Researcher: The target is a WHG domain-containing protein from Bifidobacterium.

Target sequence: MGTGERLLRGDHLRASMDSGRWPRYMASGMGYITFAKTEPHLFSMLFMCDQSRDQRKRMELQLQPIIELIVRQLGMSADTATAFHMHMWIHVHGIASMIVTHYLDWDEQHIVDALSVEFHALSASIANQQGSGGVQ

Starting minibinder: MSRRERRRRYRRFYRRLSRDEIFALLLEYAYDVGFLFIFIKDNPPDSEDAKEARERLAEVRDMVIDLAVLLQ

Co-folded model of the target and the binder:
């Protein structure tokens, strides 16, 4: 890691802020939505404007570390982890966008509860799907 | 090193990055802003940890703005 990368300190900060309040995957969703709540104009500019093909490709490149984490930590295939993350991200992004546009006025606990419900529902759905597929 | 001096060094570094690298940092810093707000809320406002987090939050917000300008 070069000096410029150390000065940025993004990875170190996330590690120190991962206090154990939430699993690492859930913490990323909470961080994203909290950014939208606290910096709605920056969020709108960066993440709600018309996405170009270049920006879509850039977002896909950022998914690889998260997909690898899900594969390793949750025991999913790469394809299953990709689908799982896309479902969760659509949900997380939807909440963030709806807060920014004032369709939702949720506090932190309401957001935590919603993400928890979605995470467990998707995890359960995948577990059932894998059991059914496994008998093939 | 002062906050202003660090920001100048960050801006020099950012000008060397590709657009893909800039977008990746923007996403990471957006998460950091969110985490810092949560951390500040969870700590006593006069604590050293909260004071440090508020200073860092201001710095990260500046970095988000500087990176966003480079994408335009």

Modeller: All the structures and binding effects here come from computation rather than measurement.

Researcher: What does F35E, in the binder's second helix, do?

Modeller: It ranks better and becomes the template, the design that later substitutions build on. Binder F35 lies against target M17 and A27, whereas E35 gives up that packing and sits near the similarly charged target D18. The pose shifts: binder D42 settles against target R21, while binder Y31 leaves target G31 and binder L36 leaves target L13. These contacts don't readily explain the gain.

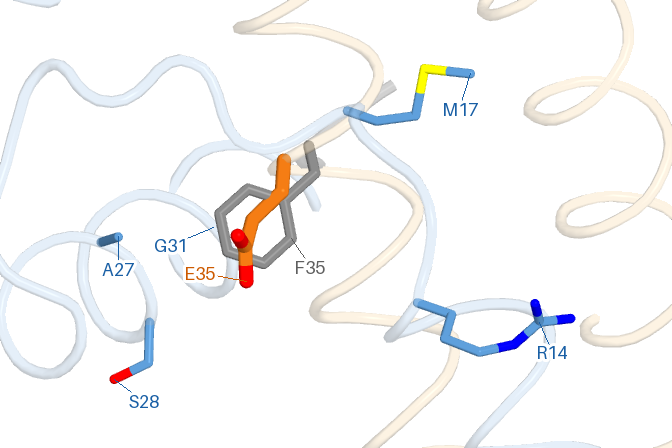
F35E with target R14, M17, A27, S28 and G31, showing the old side chain in gray, the new one in orange and target residues in blue. Each close-up shows one of several predicted models, with close polar atoms joined by dashes; only those that persist from model to model count as bonds in the text.

Researcher: And F13R together with F37K?

Modeller: The modelled interaction gets much stronger, and both substitutions join the template. In helix 1, binder F13 touches target L8, but R13 finds no lasting partner. In helix 2, binder F37 rests on target T34 and T38. K37 stays against T38, hydrogen-bonds to it and forms a salt bridge with target E39. Lysine plausibly suits this polar, acidic patch better than a ring does, though its effect can't be separated from that of F13R.

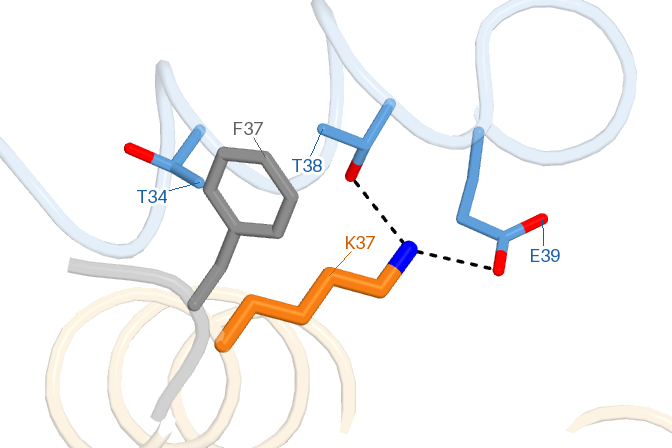
F37K beside target T34, T38 and E39.

Researcher: What about R13I with D32Q?

Modeller: That candidate ranks about the same, so the template stays. Binder I13 reaches target G4, and binder Q32 replaces the aspartate's faint contact with target L7 by a hydrogen bond to the backbone of target H12. The pose shifts and adds contacts elsewhere, but also brings binder R19 near target R58, where repulsion may offset them.

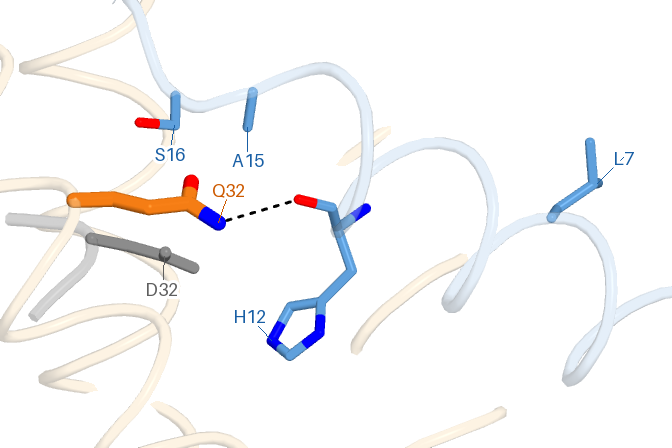
D32Q with target L7, H12, A15 and S16.

Researcher: How do R19K and D42S fare?

Modeller: The modelled interaction is essentially unchanged, and neither is kept. Binder R19 has a salt bridge with target D54, while K19 only grazes target R58. Binder S42 trades the aspartate's salt bridge with target R21 for a hydrogen bond, which suggests that a neutral polar partner can serve this arginine too.

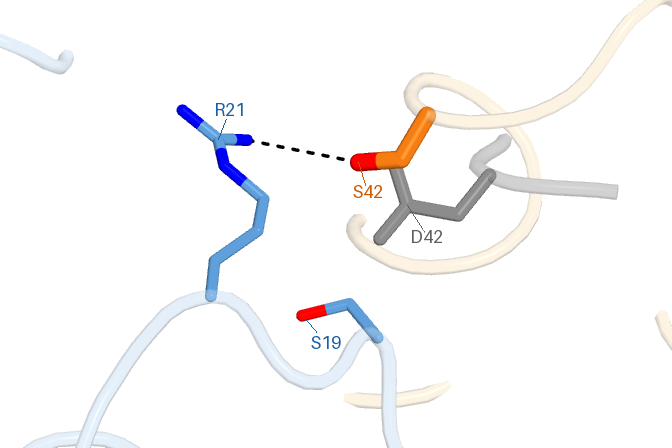
D42S near target S19 and R21.

Researcher: Suppose the candidate carries D42K and A53I.

Modeller: It ranks far worse and is dropped. Its placement on the target is too uncertain to read contacts from. In the template, binder D42 pairs with target R21, so lysine could turn attraction into repulsion. Binder A53, in helix 3, has no consistent target contact at this stage, but a bulky isoleucine might disturb the binder's own packing. Either could be responsible.

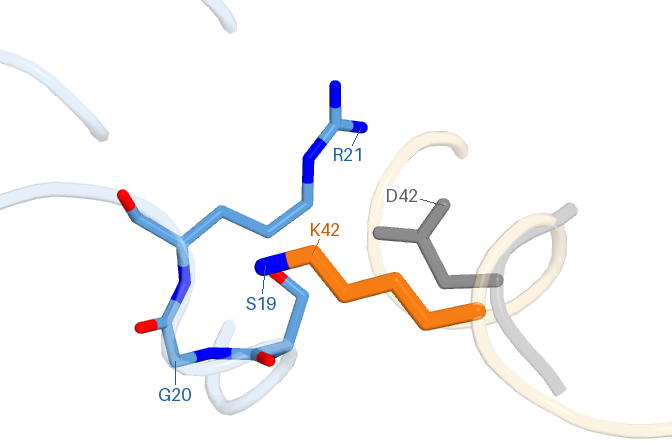
D42K laid onto the template's pose, with target S19, G20 and R21.

Researcher: What happens with F23E and Y31T?

Modeller: This pair ranks better and becomes the new template. Binder F23 lies against target D54 and R58, whereas E23 only skims target R53, R58 and Q62. Binder T31 keeps the tyrosine's contact with target S28 but sits on target G31 in place of Y32. The pose shifts, moving binder F39 off target D18 and onto L13, and bringing binder I65 against target L42. A smaller side chain facing a glycine may let the helices settle together, although neither substitution is tested alone.

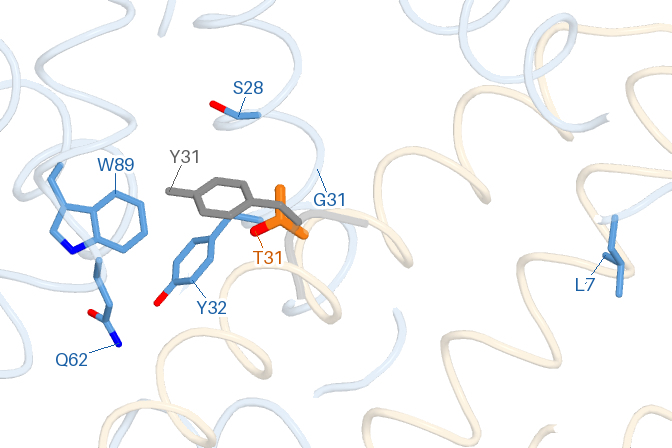
Y31T among target L7, S28, G31, Y32, Q62 and W89.

Researcher: And V33D with E48N?

Modeller: The modelled interaction gets much weaker, so the template stands. Binder V33 rests against target F35, and D33 loses that contact. The pose shifts, and binder T31 comes off target G31. Binder position 48 has no persistent target contact with either residue, so the likelier cause is putting a charge where a nonpolar side chain meets an aromatic ring.

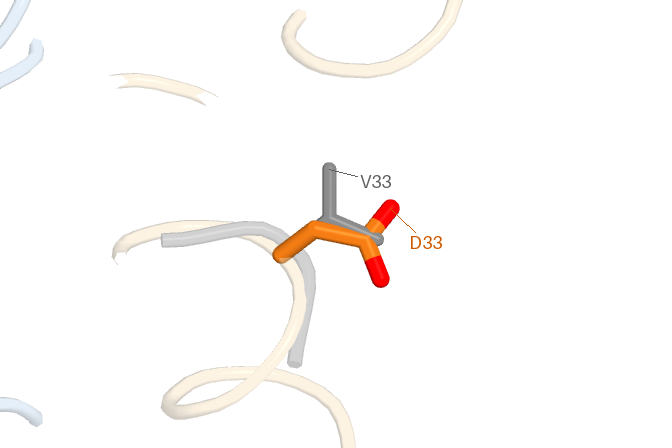
V33D, with the earlier binder laid onto the new pose.

Researcher: What do L27Y and A30F do?

Modeller: They rank worse and aren't carried forward. Binder L27 contacts target Y32, F47 and Q62, and Y27 loses F47. Binder A30 fits against target F35 and F47, while F30 extends to target G31 and Y32 as well. Meanwhile, binder T31 loses its contact with target G31. The added rings may crowd the middle of the interface, so touching more residues needn't mean a better fit.

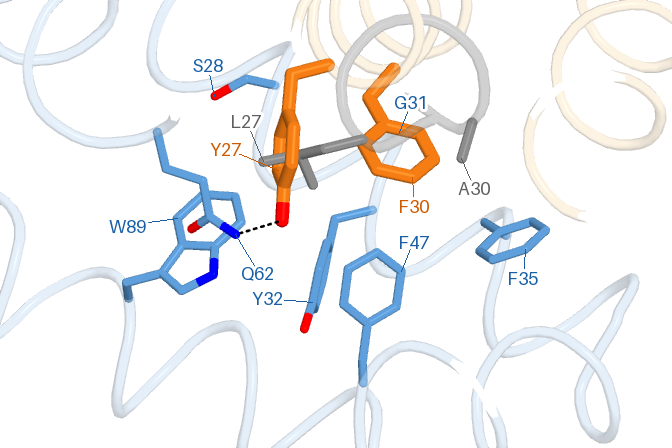
L27Y and A30F with target S28, G31, Y32, F35, F47, Q62 and W89.

Researcher: How about V33M and D49T?

Modeller: There is little change in rank, and the template is retained. Binder M33 preserves the valine's contact with target F35 and also reaches target E39. Binder D49 hydrogen-bonds to target S16, whereas T49 just brushes target L13. Set beside the aspartate candidate, this suggests that nonpolar character matters more than exact shape at binder position 33.

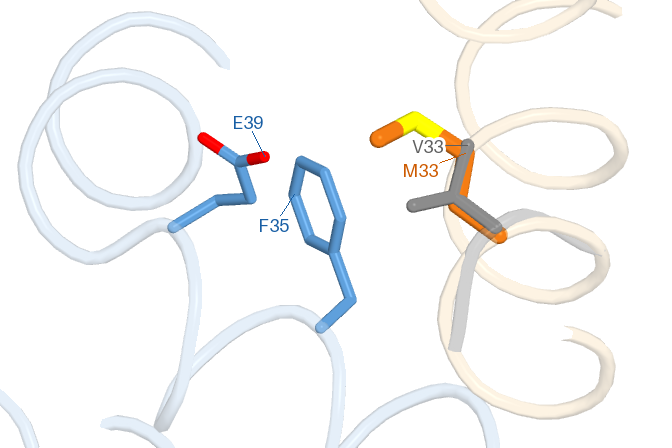
V33M beside target F35 and E39.

Researcher: What if L27Y is paired with R56E?

Modeller: The candidate comes out about level with the template, which stays. Binder Y27 again loses target F47, but this time reaches target I66 and W89. Binder E56 keeps the arginine's contact with target L13 and adds L8. Since tyrosine is tolerated here, the earlier setback probably comes from A30F or from having both rings together.

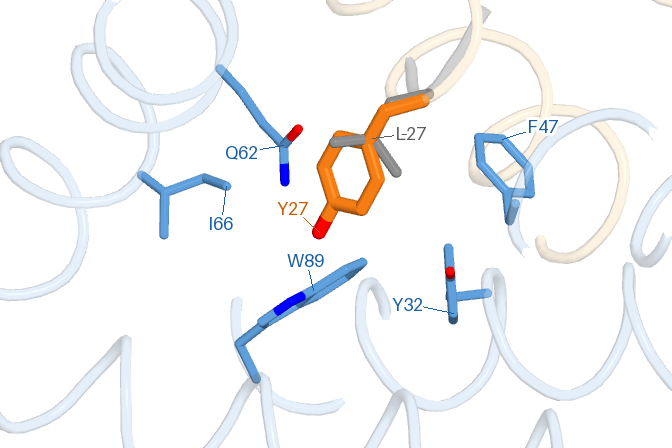
L27Y with target Y32, F47, Q62, I66 and W89.

Researcher: And E23F with A30S?

Modeller: The modelled interaction holds steady, and neither is adopted. Restoring binder F23 replaces the glutamate's glancing contacts with packing against target F47, Q51 and R58. Binder S30 touches target F35 and F47 just as alanine does, consistent with a site suited to small residues. The result also hints that Y31T matters more than F23E in their joint gain, though A30S could mask a difference.

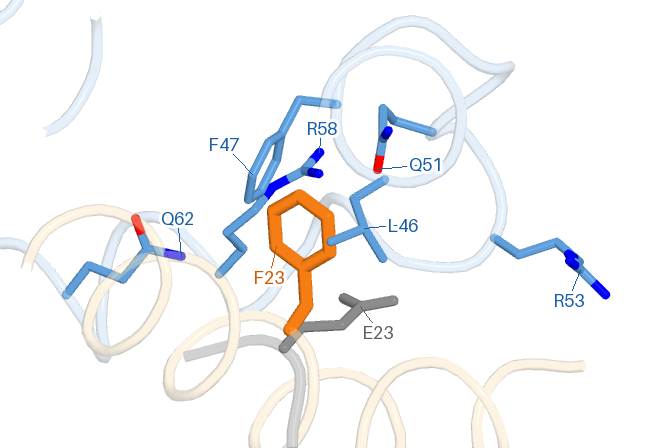
E23F among target L46, F47, Q51, R53, R58 and Q62.

Researcher: What does R56Y do by itself?

Modeller: It ranks much the same, so the template keeps its arginine. Binder R56 leans on target L13, and Y56 spreads over target L7 and G10 too. Binder Y29 also gains a hydrogen bond to the backbone of target L7, while binder R6 comes near the like-charged target R9. The broader contact brings no clear predicted benefit.

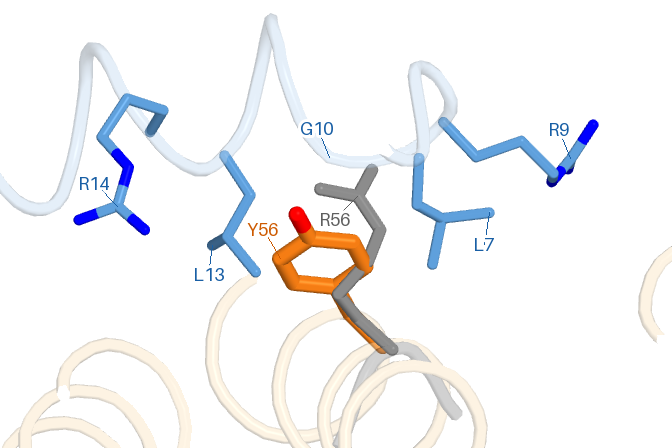
R56Y with target L7, R9, G10, L13 and R14.

Researcher: How does D20N with E21L compare?

Modeller: The ranking hardly moves, and both are left out. Binder D20 touches target K57 but sits close to the acidic target D54. Neutral N20 hydrogen-bonds to D54 and contacts both K57 and R58. Binder position 21 only grazes target L61 with either residue. The local chemistry looks more favorable, but binder F39 loses target L13 and S16, which may cancel the benefit.

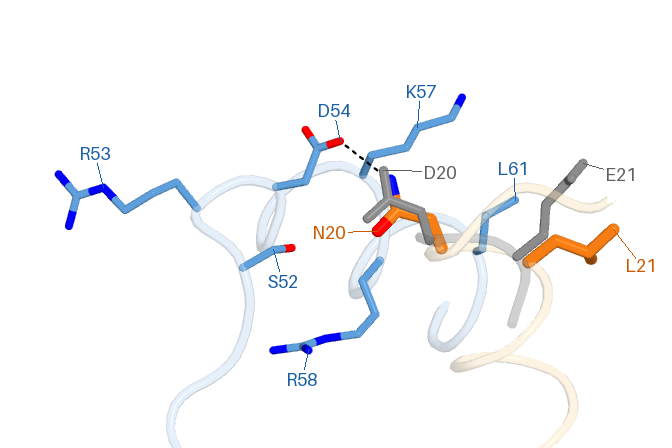
D20N and E21L near target S52, R53, D54, K57, R58 and L61.

Researcher: What about E23W and A58L?

Modeller: The modelled interaction is about as strong as before, leaving the template in place. Unlike the loosely engaged glutamate, binder W23 lies across target L46, F47, Q51, D54 and R58, and hydrogen-bonds to D54. However, binder L27 loses target F47, so the tryptophan may partly be taking over an existing contact. Binder position 58 has no regular target partner before or after.

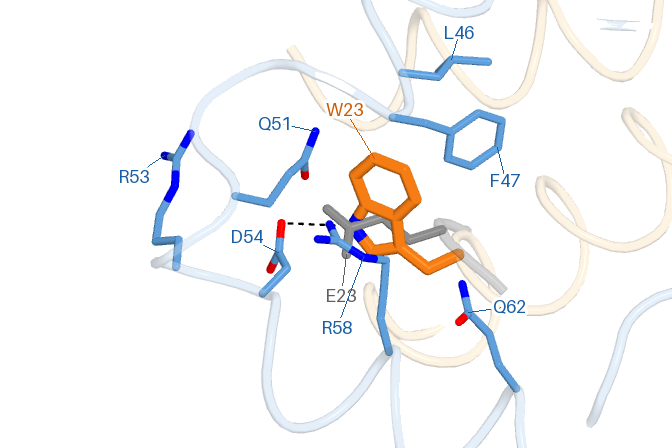
E23W with target L46, F47, Q51, R53, D54, R58 and Q62.

Researcher: And I38R with E52A?

Modeller: That candidate roughly ties with the template and isn't kept. Binder I38 sits against target W22, M30 and T34. R38 loses W22 and gains a salt bridge with target E108, but also approaches the positive target R21, so gains and costs may balance. Shortening binder E52 to alanine leaves only a faint contact with target L13.

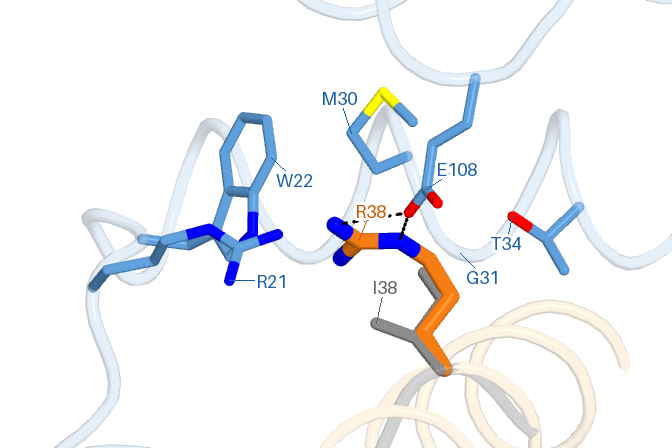
I38R among target R21, W22, M30, G31, T34 and E108.

Researcher: What comes of L27F with A68Y?

Modeller: It ranks about equally, so the template is unchanged. Binder F27 retains the leucine's contacts with target Y32, F47 and Q62 and adds I66 and W89. Binder Y68 rests on target M45 and L46, which alanine scarcely reaches. Both rings seem to be accommodated, and the contacts don't explain why the extra packing brings no gain.

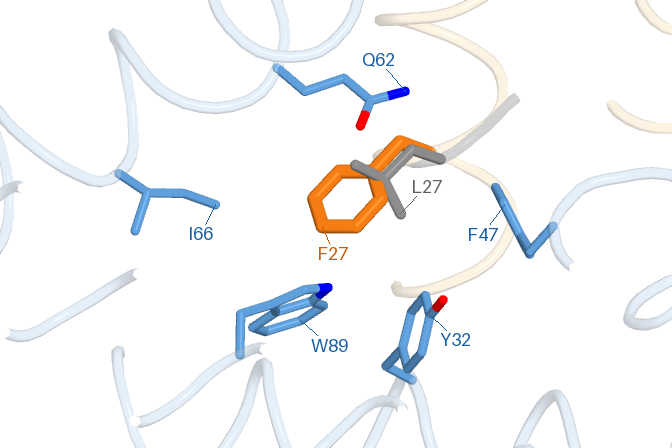
L27F with target Y32, F47, Q62, I66 and W89.

Researcher: Which design is best overall?

Modeller: The template carrying F13R, F23E, Y31T, F35E and F37K. It ranks far better than the start, and its interface is predicted with confidence.

Its sequence: MSRRERRRRYRRRYRRLSRDEIEALLLEYATDVGELKIFIKDNPPDSEDAKEARERLAEVRDMVIDLAVLLQ

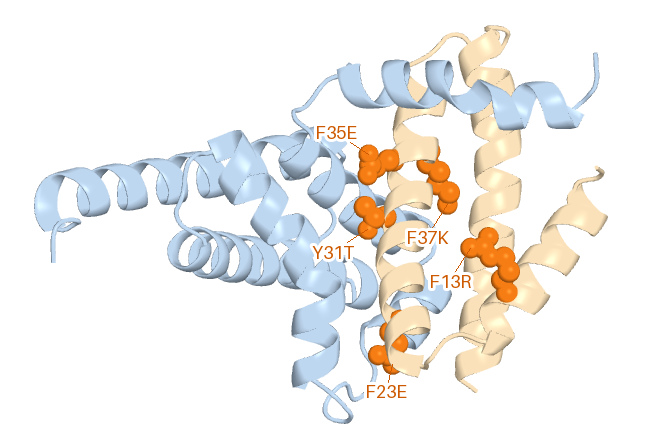
The whole final complex, with the target in pale blue, the binder in pale orange and side chains that differ from the start as orange spheres.

Researcher: So what does this target want from a binder?

Modeller: The predictions favor an interface carried by helix 2, with a compact, mostly nonpolar middle. Binder L27, A30 and V33 cover the aromatic patch of target Y32, F35 and F47. On the binder, position 27 accepts leucine or an aromatic ring, 30 a small alanine or serine, and 33 valine or methionine. Threonine appears to suit binder position 31, opposite target S28 and G31. Further along, binder L36, I38 and F39 supply hydrophobic contact with target L13, M17, W22 and M30, and helix 3 adds support around target L13 and L42.

Around that packing, the predictions favor complementary polar groups. Binder K37 and R61 pair with target E39, and binder D42 with target R21, where serine also seems adequate. Glutamate ranks above phenylalanine at binder position 35, and in the final complex it forms a salt bridge with target R24.

They argue against aspartate at binder position 33, a large ring at 30 and lysine at 42, although each warning comes from a candidate with a second substitution. Larger aromatic side chains at binder positions 23, 56 and 68 add contact with no clear gain in predicted binding.